The binder covers a surface of 2-iminobutanoate/2-iminopropanoate deaminase formed by two helical stretches and neighbouring loops. The helices present small and hydrophobic side chains among several acidic ones, and the loops contribute prolines and a glutamate. All structures and outcomes here are computed, and none has been tested by experiment.

Target sequence: MSGKRSISIPGFEHRAPIPGAARVGNLLFSSAISGIDPETGQPADSASRQVELAFAHLQSLVDAAGTSLAHIGKMAIYVRDNAIRDAINEAWLEHFPDPDDRPARHIQLAELPGPLHLQIEVIALIPEGE

Starting binder sequence: SDDALFDRAERAIEEIIRLAEPRYRAIFYYYLFRVRKARRKGEMTGAEAVAYAEEARAKLIELQQR

The 66-residue binder meets the target mainly through its second helix. Each trial mutates the baseline, meaning the best design so far, and is compared with it.

## Trial 1: I27R

Making I27R leaves predicted binding about where it was. Binder I27, in helix 2, packs against target P38. Arginine keeps that contact, hydrogen-bonds to the P38 backbone and forms a salt bridge with target E39. Packing is both gained and lost elsewhere, and the added polar contacts bring no net benefit. The baseline keeps I27.

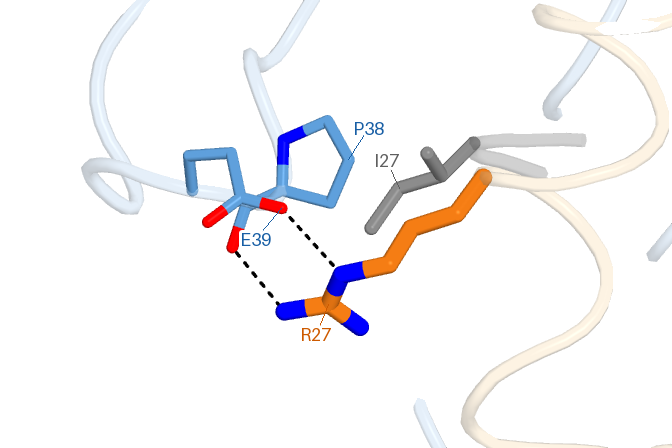
I27R beside target P38 and E39, with the old side chain in gray, the new one in orange and target residues in blue. Only one of the repeated predictions is pictured each time, with dashes for its possible hydrogen bonds; the text goes by what most predictions agree on, which may be fewer bonds.

## Trial 2: Y29M

By the model's reckoning, Y29M is a weaker binder than the baseline. Binder Y29, in helix 2, lies against target A56, Q59 and D63 and hydrogen-bonds to D63. Methionine reaches only A56 and Q59, and binder R34 loses its salt bridge with target E52. A flexible chain probably covers this helical surface less well than a broad ring. Y29 stays.

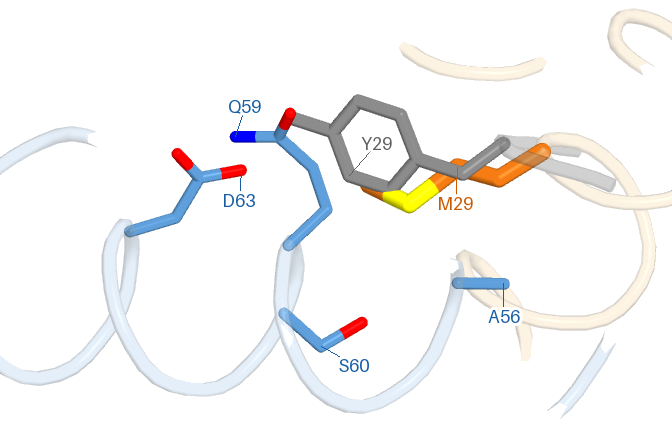
Y29M with target A56, Q59, S60 and D63.

## Trial 3: I17V

With I17V, the binder is predicted to hold the target about as tightly. The position is in helix 1, where neither residue makes a lasting target contact, so removing one carbon plausibly matters little. The mutation is not kept.

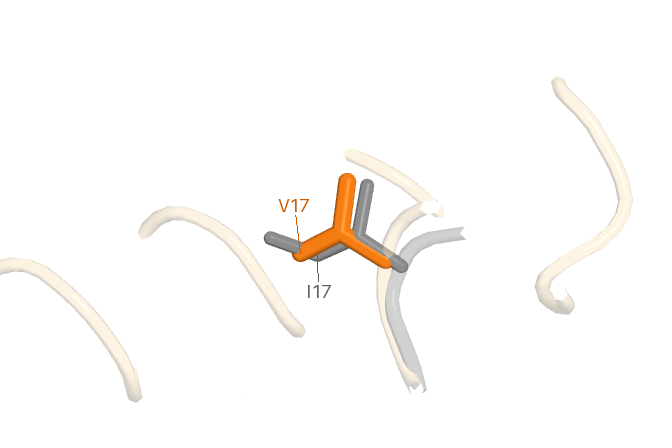
I17V, with no target residue close enough to be drawn.

## Trial 4: F33Y

For F33Y, the modelled interface binds better. Binder F33, in helix 2, touches only target H95, whereas tyrosine packs against E52, A91, E94 and H95, spanning both helical stretches. The hydroxyl probably suits the ring to these partly polar surroundings. Binder K37 also gains packing against target E90, while R34 loses its bridge to target E52. F33Y joins the baseline.

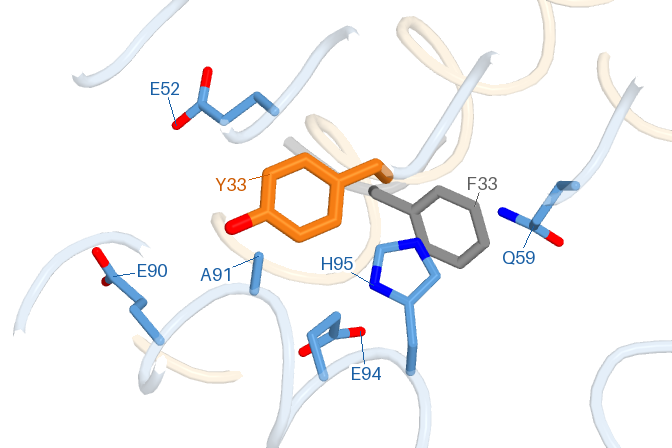
F33Y with target E52, Q59, E90, A91, E94 and H95.

## Trial 5: R25K

Introducing R25K leaves expected binding essentially unchanged. In the current baseline, binder R25 in helix 2 forms a salt bridge with target D63, which lysine only grazes. That particular bridge therefore seems to contribute little. R25 is retained.

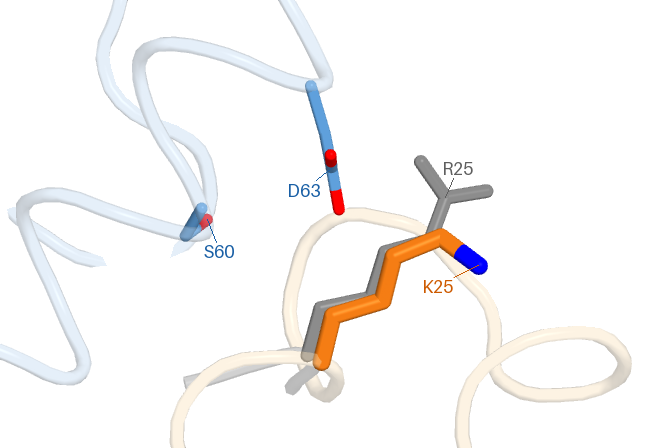
R25K with target S60 and D63.

## Trial 6: Y29Q

The model rates Y29Q a much weaker binder than the baseline. Binder Y29 here packs against target A56, Q59 and S60. Glutamine loses S60, and binder A26 loses contact with target H57. As with methionine, the missing ring is the likely cause, and the polar amide may be a poorer cover still for the methyl group of A56. The mutation is discarded.

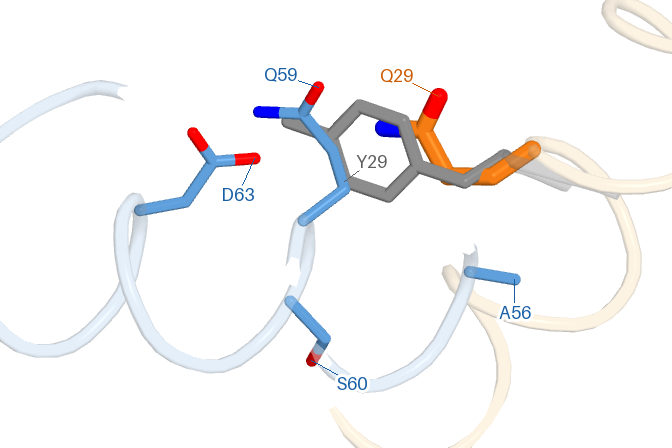
Y29Q with target A56, Q59, S60 and D63.

## Trial 7: R25K and E54R

With R25K and E54R together, the binder appears in the model to bind just about as tightly. Binder K25 again gives up the salt bridge, only brushing target S60 and D63. Binder position 54, in helix 3, has no persistent target contact with either charge. Since R25K alone is neutral, this remote charge reversal seems to do little. Neither is kept.

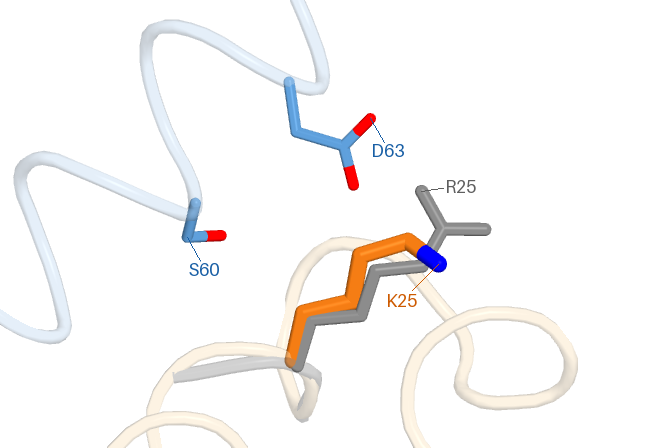
R25K with target S60 and D63.

## Trial 8: A26T and K41R

For the variant with A26T and K41R, the computed interface binds better. Both sit in helix 2. Binder A26 touches only target H57, while threonine packs against P38, A56 and H57 and hydrogen-bonds to H57 and S60, including a backbone bond with S60. Its methyl and hydroxyl plausibly suit this mixed pocket. Binder R41 preserves the lysine's salt bridge with target E90.

Elsewhere, binder R36 gains a bridge to target E94, while binder Y30 loses a hydrogen bond to target E52 and binder K37 its bridge to target E90. The contacts change most at position 26, but neither mutation is tested alone, so the credit cannot be divided. Both enter the baseline.

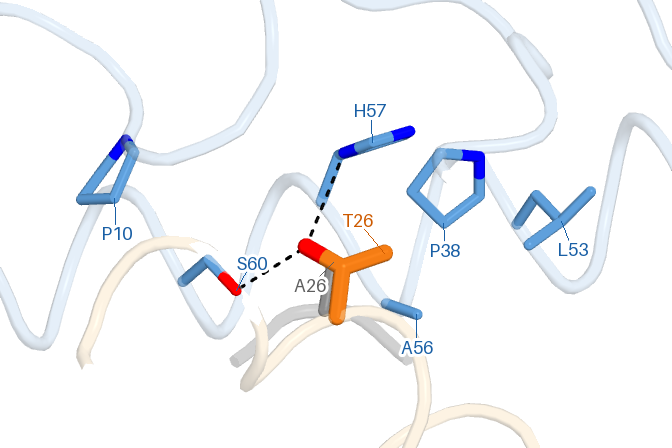
A26T with target P10, P38, L53, A56, H57 and S60.

## Trial 9: T26D

Making T26D sharply lowers predicted binding. The model cannot place this variant reliably, so its contacts are unknown. One possible reason is that aspartate removes the threonine's methyl and hydroxyl and pushes a negative charge against target P38 and A56, which cannot compensate it. T26 stays.

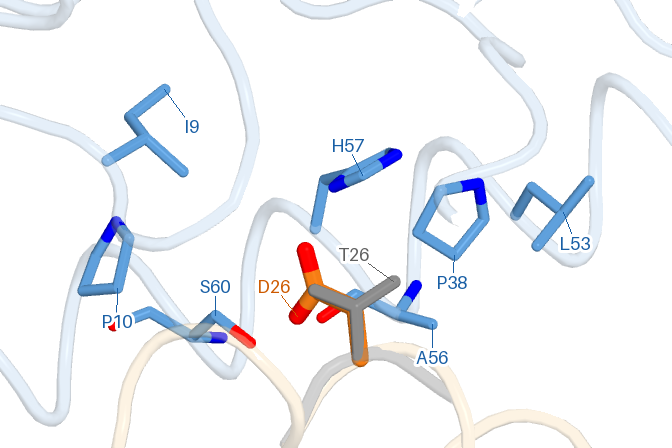
T26D laid onto the earlier design's pose, with target I9, P10, P38, L53, A56, H57 and S60.

## Trial 10: T26Q

According to the model, T26Q is a far weaker binder than the baseline. Glutamine packs against target F12 and H57 but makes none of the threonine's hydrogen bonds, and the binder shifts on the target. Binder Y29 leaves target A56, Q59 and D63 for F12 and S60. Together with T26D, this suggests a pocket that needs a compact, uncharged residue. The baseline is unchanged.

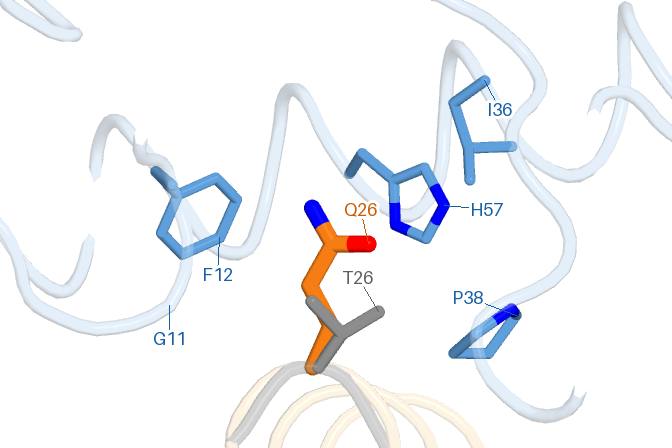
T26Q with target G11, F12, I36, P38 and H57, the old binder laid onto the new pose.

## Trial 11: Y33F

With the reversion Y33F, the binder is expected to bind less tightly. The ring keeps target H95 but trades E52, A91 and E94 for A56 and Q59. Binder Y30 and K37 regain their polar contacts with target E52 and E90, respectively, without making up the difference. This agrees with trial 4 and suggests that the hydroxyl helps position the ring. Y33 remains.

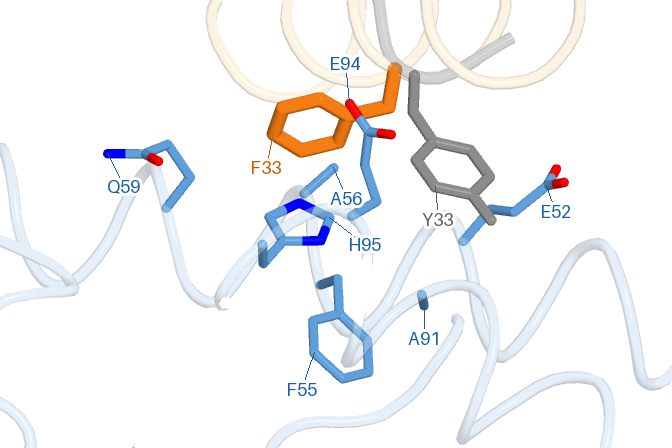
Y33F with target E52, F55, A56, Q59, A91, E94 and H95.

## Trial 12: Y31R

For Y31R, the interface is predicted to bind better. Binder Y31, in helix 2, has no stable target contact, and arginine only grazes target E39. Elsewhere, binder Y33 gains a hydrogen bond to the backbone of target A91, and the seemingly dispensable bridge from binder R25 to target D63 appears. The arginine's own contacts do not explain the gain, though extra positive charge near an acidic surface may help. Y31R is carried forward.

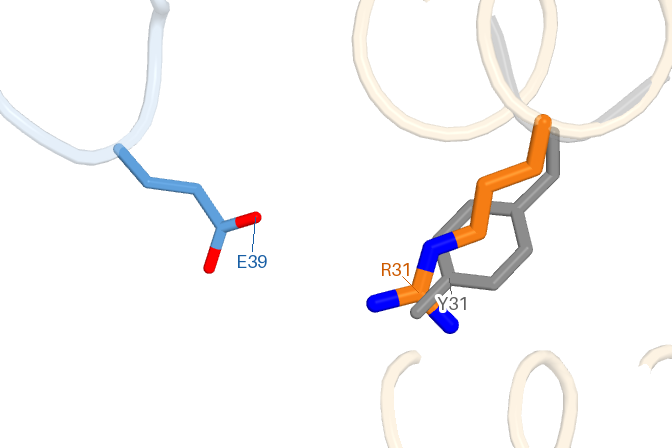
Y31R with target E39.

## Trial 13: R31F and R40K

Combining R31F and R40K greatly reduces predicted binding. Binder F31 lacks even the arginine's faint contact with target E39. Binder R40, further along helix 2, forms salt bridges with target E90 and E94, and lysine keeps only the second. Binder R25 and Y33 also lose the bonds gained in trial 12. Either mutation, or both, could be responsible, and neither is kept.

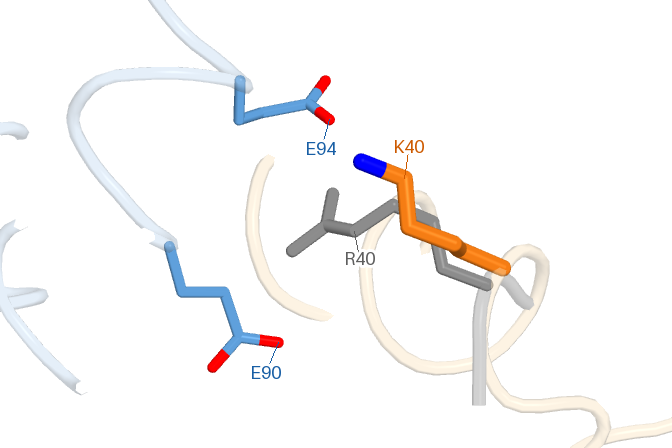
R40K with target E90 and E94.

## Trial 14: Y33F and K37R

In the model's estimate, the variant with Y33F and K37R is a much weaker binder than the baseline. Binder F33 again moves toward target A56 and Q59, here also losing the hydrogen bond to A91. Binder K37, one helical turn away, bridges to target E52 and packs against E90, whereas arginine bridges to E52, E90 and E94. Meanwhile binder R36 loses target E94, and binder R25 loses target D63.

Y33F alone is unfavorable on an earlier baseline, so the added bridges evidently fail to rescue it, but the separate effect of K37R is unknown. Both are discarded.

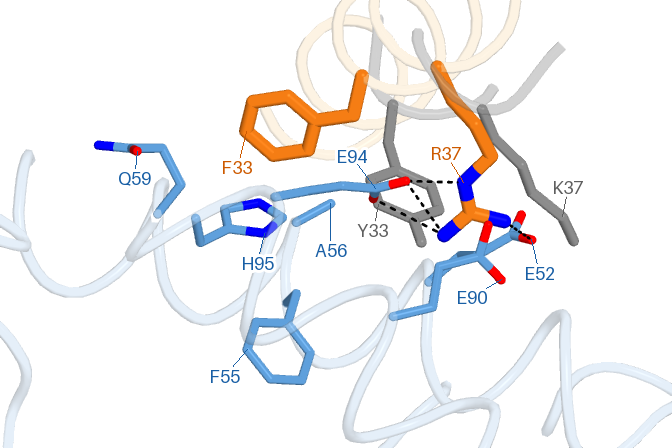
Y33F and K37R with target E52, F55, A56, Q59, E90, E94 and H95.

## Trial 15: R40Y

With R40Y, the binder appears to bind less tightly in the prediction. Tyrosine makes only a glancing contact with target E90, replacing the arginine's salt bridges to E90 and E94. A neutral ring is probably a poor partner for two carboxylates. R40 stays.

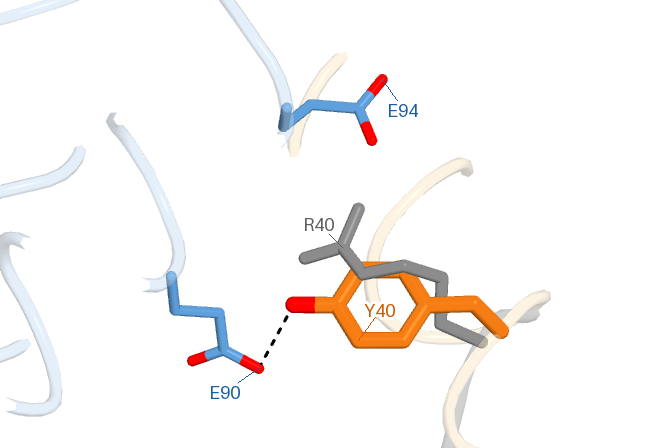
R40Y with target E90 and E94.

## Trial 16: R40Q

For R40Q, the modelled interface binds far worse. Glutamine makes no sustained target contact, and binder Y33 loses its hydrogen bond to target A91. A new bridge from binder K37 to target E90 does not compensate. Every replacement tried at position 40 loses at least one bridge, suggesting that arginine's reach and broad charged group both matter. The baseline keeps R40.

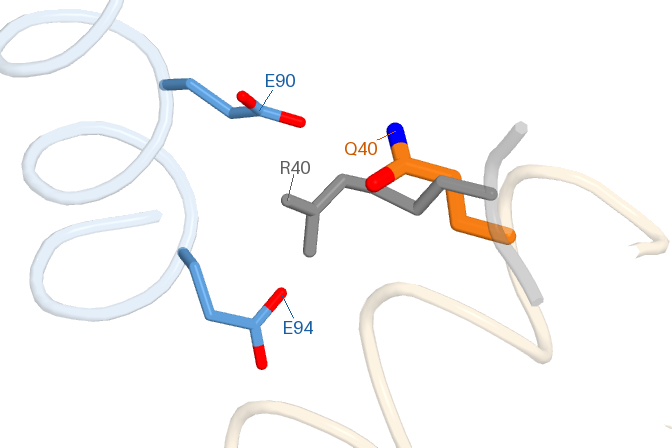
R40Q with target E90 and E94.

## Trial 17: P22G

Making P22G lowers expected binding. Binder P22, at the start of helix 2, packs against P10 in a target loop, and glycine has no side chain to maintain the contact. Its flexibility may also loosen the start of the helix. P22 is retained.

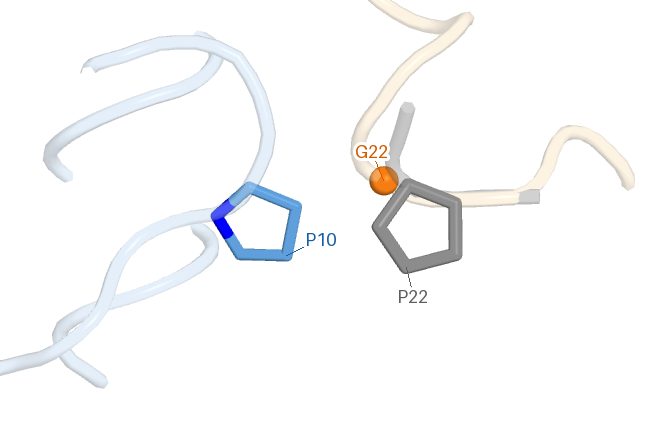
P22G with target P10.

## The resulting design and the target's preferences

The best design is the trial 12 variant, which carries A26T, Y31R, F33Y and K41R. It is predicted to bind far better than the starting design, with a confidently modelled interface.

Final binder sequence: SDDALFDRAERAIEEIIRLAEPRYRTIFYYRLYRVRKARRRGEMTGAEAVAYAEEARAKLIELQQR

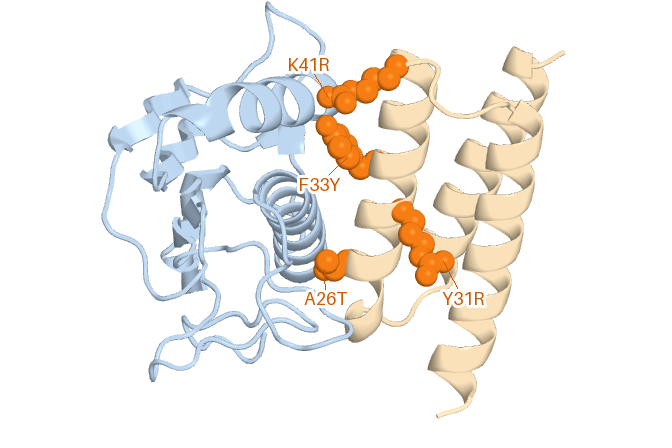
The whole final complex, with the target in pale blue, the binder in pale orange and side chains that differ from the start as orange spheres.

The predictions favor a helix that packs closely at one end and presents positive charge at the other. At binder position 22, they favor proline against target P10. At 26, they favor a compact, uncharged residue, with threonine fitting among target P38, A56, H57 and S60. Position 29 does best with a tyrosine ring over target A56 and Q59, and position 33 with a tyrosine reaching target E52, A91, E94 and H95. Binder I27 and Y30 add packing against target P38 and L53, respectively.

Binder R36, K37, R40 and R41 face the acidic cluster of target E52, E90 and E94, with the clearest evidence for arginine at 40. Arginine is also favored over tyrosine at 31, despite little direct contact. The predictions disfavor glycine at 22, an acidic or long side chain at 26, loss of the ring at 29, loss of the hydroxyl at 33 and neutral residues at 40. A salt bridge is not enough in itself, since adding one at binder position 27 or removing one at 25 leaves predicted binding about the same.